# Reshaping a minibinder's interface with an acyl carrier protein

The target was an acyl carrier protein from Bacteroidota: MSQTDIYYRIRRILSFNFNVEDHGNLYTASLNNQLGLSPMELNLLLYHIEQSFNIKLKDGLETEVSSLNQLVSYVSHEVNRKNLN

The starting design was a 68-residue minibinder: ELSRFIRRFRELAARPPSEEVIEALEKLEKDVLATIDPEKLERYERKGYELLKKSLEAEKEKIKEALQ

Modelled complex:
């Protein structure tokens, strides 16, 4: 699964579950400052990602990820690790 | 459920301070506690729930201070 596919799937989660605007290029957007996600919403975003991609993200990721492109990279790494197994 | 409660909290937190907002936050807190079983939450879901509980208490205190 490509990083582009992962990015747009996360964009759909953001739009559907968090009312984040679904237009423009948000790839480098700060999850808090630009997308407006509170800490509690960031944790729910990670929950929805785990369910959507059927993966388990590392514990504590909510304190390490700050931008959408960082999040895409973490998800891509875990999706690719799962596919190699 | 939890996403709906968090959205409601954000709506209330955006309002001007008032006794009505405090009462609405107290009702929201009761609904959260009555509806959500924290033992059934996934790991990240549970973290969001704990943050919501802390935010509810902090927001009520913030509004009470603003009304003094």
């Amino acid at each position: 699964m490509s990083q582009t596919d992962i990015y747009y799937r996360i964009r759909r989660i953001l739009s559907f579950n968090f009312n984040v605007e679904d237009h423009g290029n948000l790839y480098t957007a700060s999850l808090n400052n630009q997308l407006g996600l509170s800490p509690m919403e960031l944790n729910l975003l990670l929950y929805h990602i785990e369910q959507s991609f059927n993966i388990k993200l590392k514990d504590g990721l909510e304190t390490e990820v700050s931008s959408l492109n960082q999040l895409v990279s973490y998800v891509s790494h875990e999706v690719n690790r799962k596919n190699l197994n | 459920e939890l996403s709906r409660f968090i959205r409601r909290f954000r709506e209330l937190a955006a309002r001007p301070p008032s006794e009505e907002v405090i009462e609405a936050l107290e009702k929201l807190e009761k609904d959260v506690l009555a509806t959500i079983d924290p033992e059934k939450l996934e790991r990240y879901e549970r973290k969001g729930y704990e943050l919501l509980k802390k935010s509810l208490e902090a927001e009520k205190e913030k509004i009470k201070e603003a009304l003094q």

The site was largely helical. The target's M40, L44, L46 and Y47 offered greasy and aromatic surface, bordered by the acidic E41, E50, D59 and E62. The binder's first helix lay against target M40, E41 and L44, while its third ran from M40 past Y47 to the loop around D59. All structures and binding effects described here were computed, not measured.

## Trial 1: E42->N

For E42->N, the model expected binding to fall. This binder loop residue still touched target Y47 and gained a hydrogen bond to target E50. However, binder Y44 lost contact with target E62 and its bond to the L61 backbone, which may have outweighed the gain.

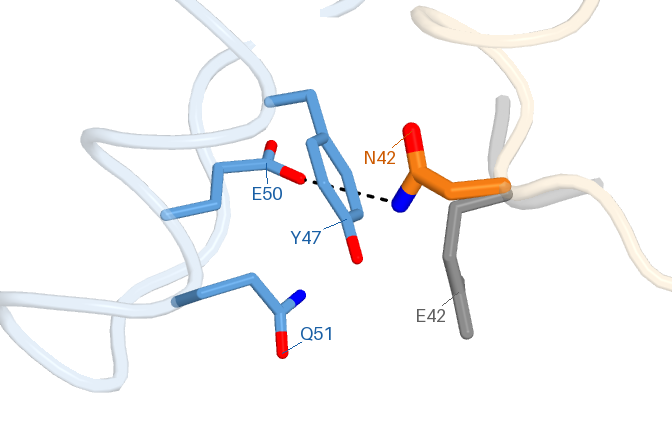
E42->N beside target Y47, E50 and Q51, with the old side chain gray, the new one orange and target residues blue. In every panel, a dashed line is a polar contact in that particular model; the text goes by what most predictions agree on, which may be fewer bonds.

## Trial 2: Y44->K

With Y44->K, binding was expected to drop far below the running best. On the binder's third helix, tyrosine had nestled among target N43, L46, Y47, E50 and E62 and hydrogen-bonded to the K58 and L61 backbone. The lysine variant could not be docked reliably, suggesting that a flexible, charged chain could not replace the broad ring.

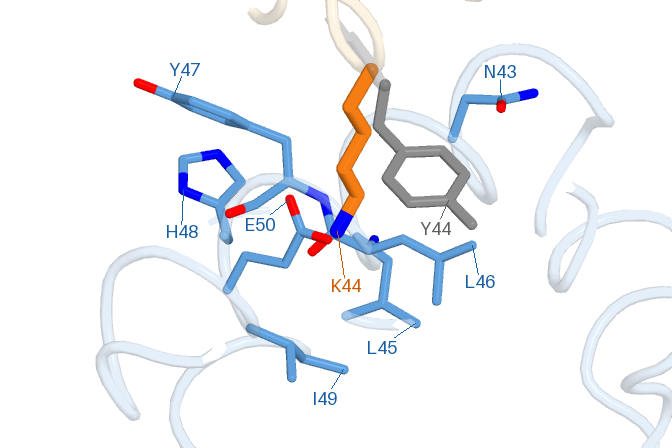
Y44->K laid onto the earlier pose, with target residues N43 through E50.

## Trial 3: F9->V/E45->L/G48->L

It seemed that F9->V/E45->L/G48->L left predicted affinity much lower. Binder F9 had touched target M40, E45 had rested on target Y47, and G48 had grazed target M40, N43 and L44. No dependable complex emerged. Leucine may have crowded the space beside glycine, but the replacements could not be judged separately.

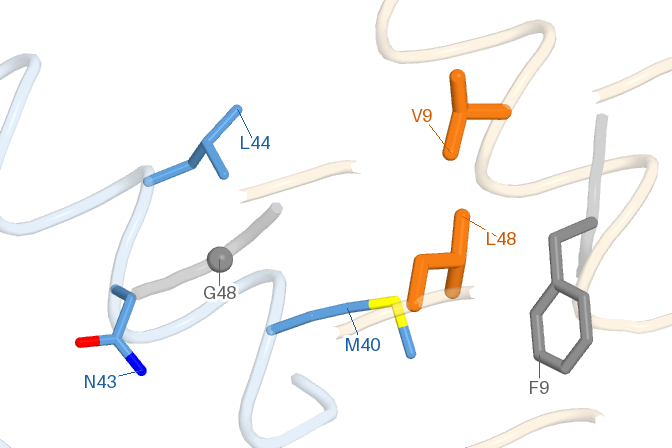
G48->L and F9->V laid onto the earlier pose, with target M40, N43 and L44.

## Trial 4: E45->A

Our model estimated that E45->A greatly diminished binding. The binder's glutamate had lain against target Y47, and with alanine the binder's placement became uncertain. A methyl group was probably too short to cover that ring.

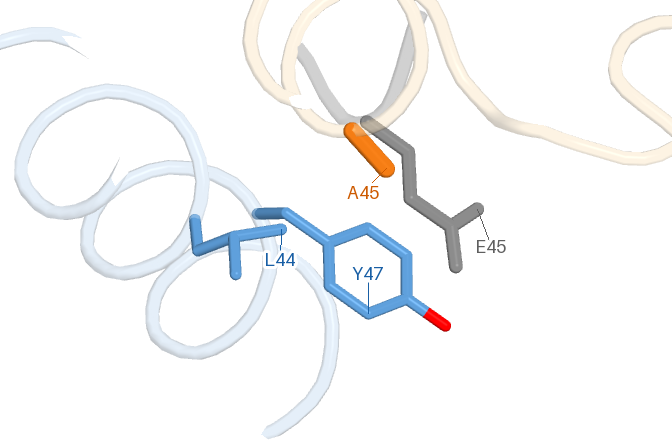
E45->A with target L44 and Y47.

## Trial 5: F9->V

The predicted affinity conferred by F9->V trailed that of the running best. Phenylalanine on the binder's first helix had reached target M40, whereas valine kept no consistent contact. Binder S55 now met M40, but a small polar residue was presumably a poor substitute beside methionine.

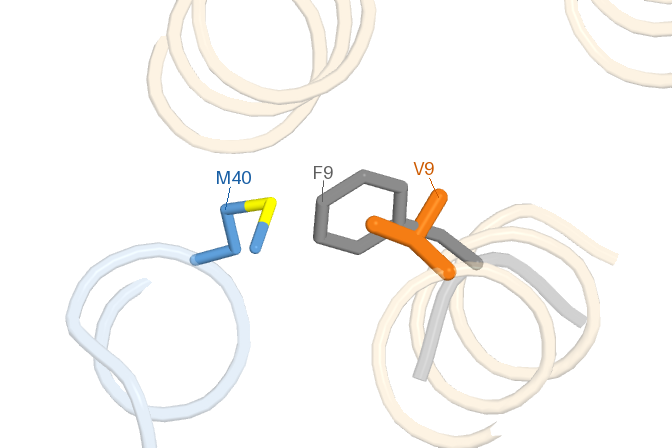
F9->V with target M40.

## Trial 6: G48->A

Under G48->A, the interface was predicted to become stronger. Where the binder's glycine had only skimmed the target, alanine sat against target L44, although binder L2 and I6 lost touch with that leucine. The methyl probably filled a small gap, and alanine also favors a helix more than glycine does. This became the running best.

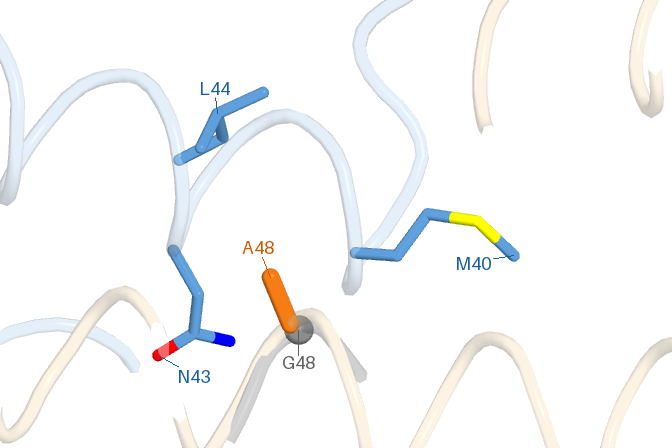
G48->A with target M40, N43 and L44.

## Trial 7: R43->N/Y44->V/K47->P

For R43->N/Y44->V/K47->P, the model expected binding to fall steeply. Binder R43 had formed salt bridges with target E50 and D59, and binder K47 with target D59 and E62. The variant, which found no convincing fit, removed both charges and the ring at 44 while putting proline into a helix. Any of these could have been responsible.

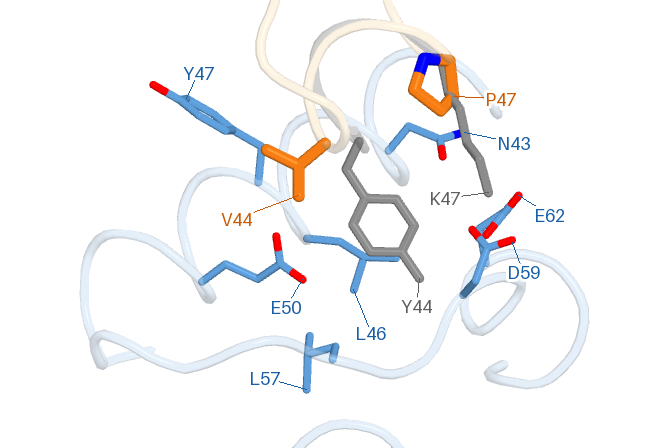
Y44->V and K47->P laid onto the earlier pose, with target residues including L46, Y47, D59 and E62.

## Trial 8: R7->M

With R7->M, binding was expected to stay about level with the running best. Arginine on the binder's first helix had made no lasting contact, while methionine reached target F18. Binder S3 also gained a hydrogen bond to target H48, and binder R10 to the F18 backbone. These additions brought no clear benefit, and the replacement was not kept.

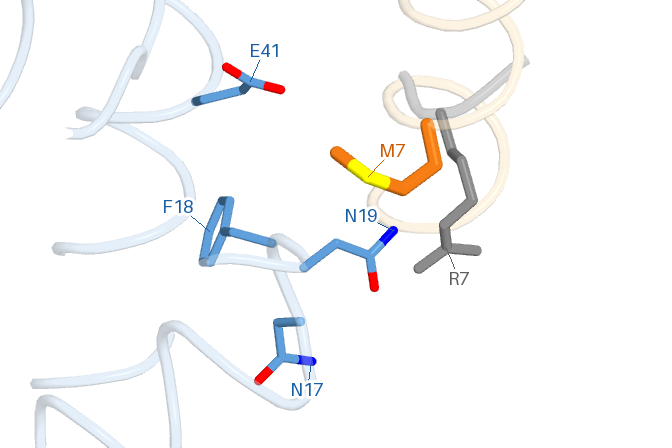
R7->M with target N17, F18, N19 and E41.

## Trial 9: S3->Y/I6->M/L52->Y

It appeared that S3->Y/I6->M/L52->Y left predicted affinity far lower. Binder Y3, like the serine before it, only brushed the target. Binder M6 extended beyond target M40 to E41 and L44, and Y52 stayed on M40, but binder F9 lost that methionine. The added bulk may have fitted poorly, though no single replacement could be blamed.

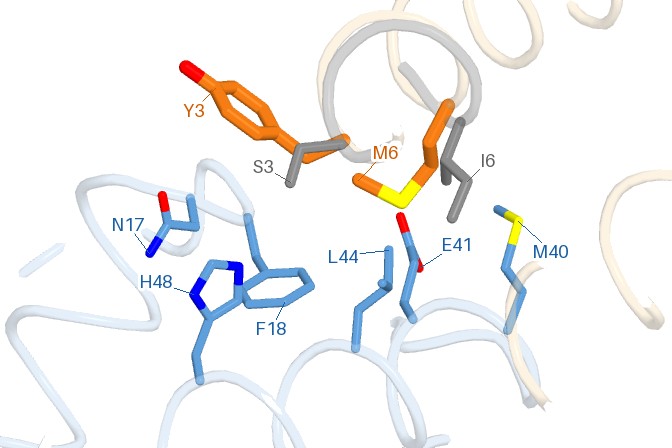
I6->M and S3->Y with target N17, F18, M40, E41, L44 and H48.

## Trial 10: Y44->H

Our model estimated that Y44->H sharply reduced binding. Histidine still touched target N43, L46 and Y47 and reached L57, but lacked tyrosine's backbone bonds. It hydrogen-bonded to target E50, while binder R43 lost its salt bridge to that residue. A smaller, more polar ring probably suited this partly greasy pocket less well.

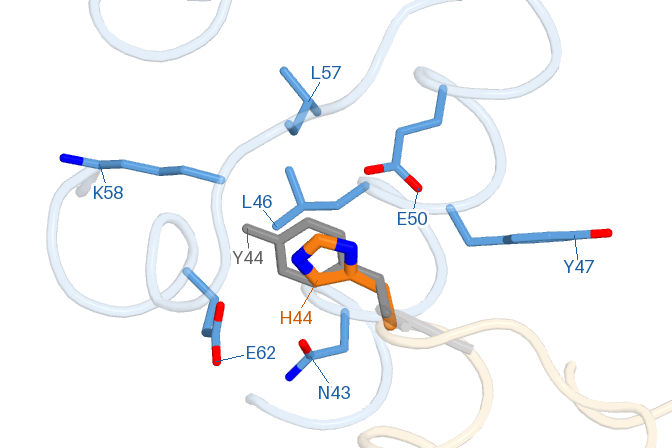
Y44->H with target N43, L46, Y47, E50, L57, K58 and E62.

## Trial 11: A48->F

The predicted affinity conferred by A48->F fell far short of the running best. The binder's alanine had fitted against target L44, but with phenylalanine no trustworthy arrangement was found. A gap that accepted a methyl apparently had no room for a ring.

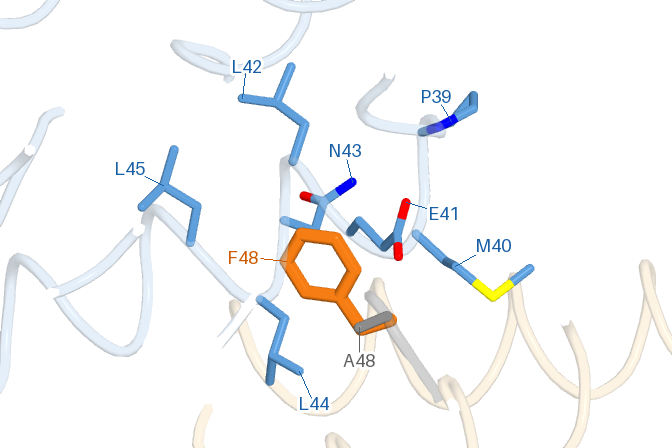
A48->F laid onto the earlier pose, with target residues P39 through L45.

## Trial 12: L52->F

Under L52->F, the interface was predicted to become weaker. Both side chains touched target M40 from the binder's third helix. Binder S3 even gained a hydrogen bond to target H48, and binder A48 met target N43, so the contacts did not explain the decline.

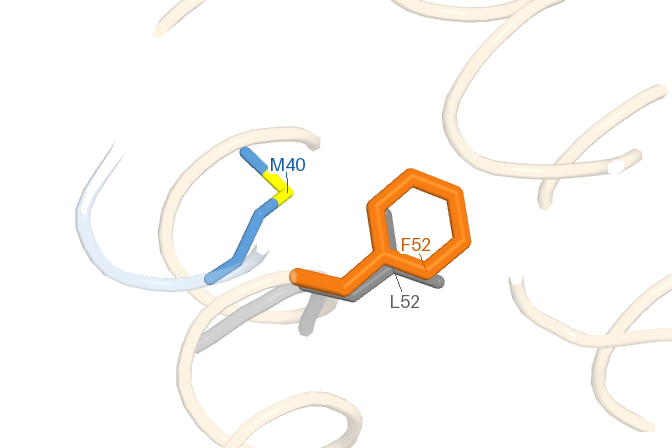
L52->F with target M40.

## Trial 13: S3->T/R7->M/Y44->F

For S3->T/R7->M/Y44->F, the model expected binding to rise. Binder T3 touched target L44 and hydrogen-bonded to H48, M7 reached target F18, and binder L2 and I6 returned to L44. Binder F44 gave up tyrosine's backbone bonds and its contact with target E62, but stayed in the pocket and met L57.

A ring without a hydroxyl may have been cheaper to bury. R7->M alone had made little difference, but neither of the other replacements was isolated. All three were carried forward in the new running best.

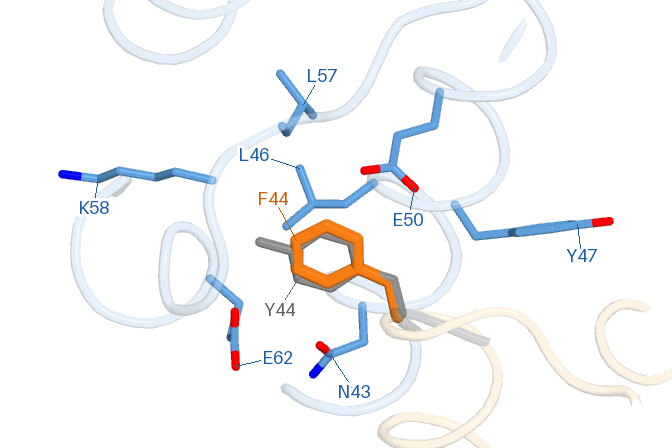
Y44->F with target N43, L46, Y47, E50, L57, K58 and E62.

## Trial 14: E42->L/F44->Y/L51->F

With E42->L/F44->Y/L51->F, binding was expected to decrease greatly relative to the running best. Binder L42 still touched target Y47, and F51 kept leucine's partners, target P39 and M40. Tyrosine regained its bonds to the target's K58 and L61 backbone but left L57. Restoring hydrogen bonds did not ensure a better prediction, and the cause remained unresolved.

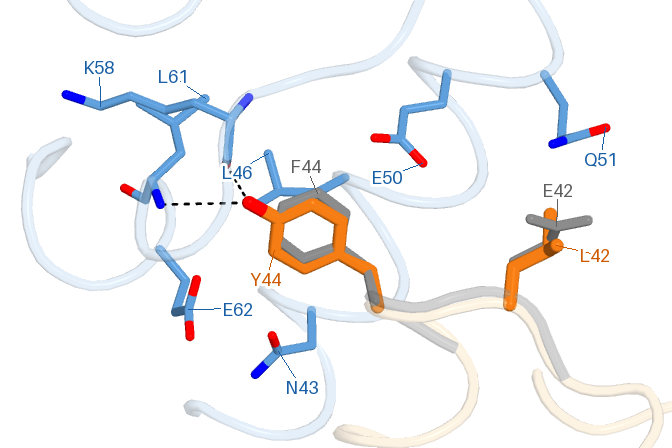
F44->Y and E42->L with target residues including L46, E50, Q51, K58 and L61.

## Trial 15: T3->V/F44->Y/L51->M

It seemed that T3->V/F44->Y/L51->M left predicted affinity much lower. Binder V3, lacking a hydroxyl, lost the bond to target H48, and binder L2 and I6 slipped off target L44. Binder Y44 bonded to the target's K58 backbone, while M51 stayed on target P39 and M40. Both this trial and the previous one restored tyrosine and replaced L51, so the two effects could not be separated.

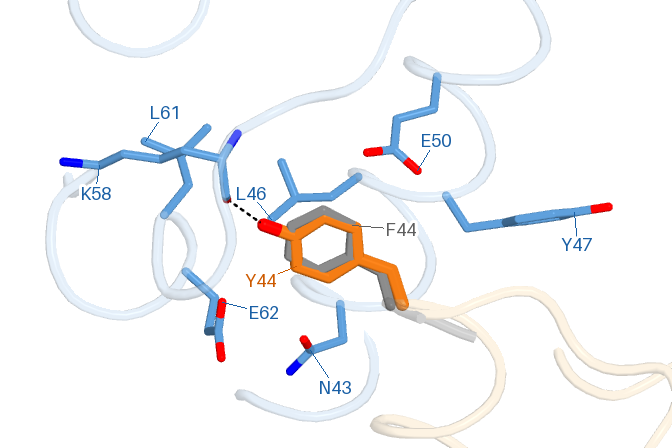
F44->Y with target N43, L46, Y47, E50, K58, L61 and E62.

## Trial 16: I6->A

Our model estimated that I6->A boosted binding. The binder's isoleucine had touched target M40 and L44, whereas alanine kept only M40. Binder T3 shifted from target L44 to F18, and binder F9 lost M40. These contacts did not obviously account for the gain, though a smaller side chain may have let the first helix settle more comfortably. This became the running best.

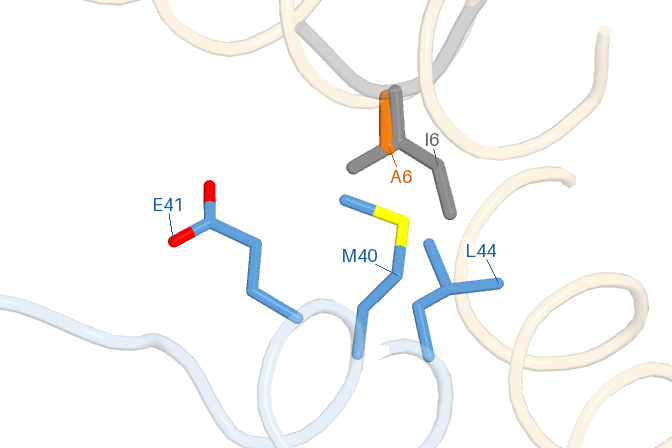
I6->A with target M40, E41 and L44.

## Trial 17: E45->K

The predicted affinity conferred by E45->K roughly equaled that of the running best. Lysine lay against target Y47 as glutamate had, although binder K47 lost its salt bridge to target D59. Since charge reversal was tolerated and alanine had not been, length probably mattered more than charge here. The running best kept E45.

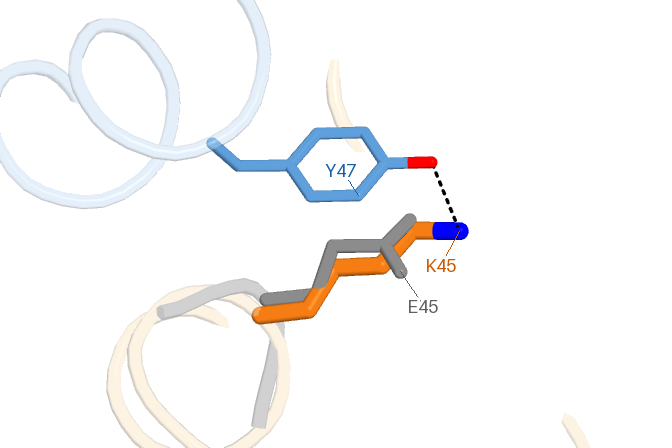
E45->K with target Y47.

## The resulting design

The best design overall carried S3->T/I6->A/R7->M/Y44->F/G48->A. It was predicted to bind far better than the start, with a confidently modelled interface.

Its sequence was: ELTRFAMRFRELAARPPSEEVIEALEKLEKDVLATIDPEKLERFERKAYELLKKSLEAEKEKIKEALQ

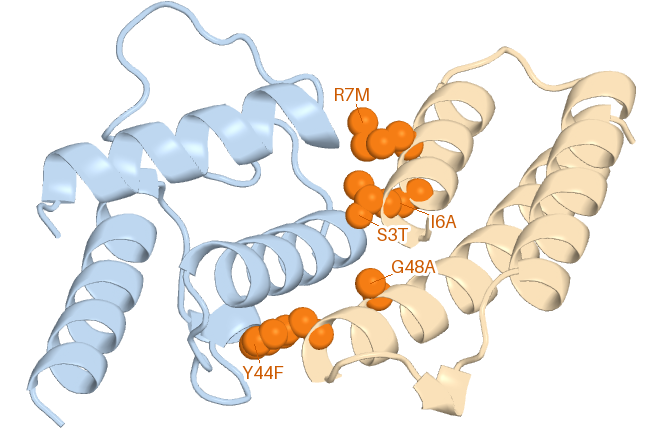
The final complex, with the target pale blue, the binder pale orange and side chains that differ from the start as orange spheres.

## What this target wants from a binder

The predictions favored a large aromatic ring at binder position 44, set among target N43, L46, Y47, E50 and L57. The best design used phenylalanine, while lysine and histidine fared very poorly. Nearby, binder R43 and K47 paired with the target's acidic E50, D59 and E62, though neither was tested alone. Binder position 45 appeared to need a long side chain against target Y47.

Around target M40 and L44, the predictions favored restraint: alanine at binder positions 6 and 48, with leucines retained at 51 and 52. On the first helix, the best design placed T3 beside target H48, M7 against F18 and R10 opposite E41.

The computed results argued against bulk at binder position 48, phenylalanine at 52, asparagine at 42, and shortening F9 or E45. Additional contacts alone did not reliably improve predicted binding.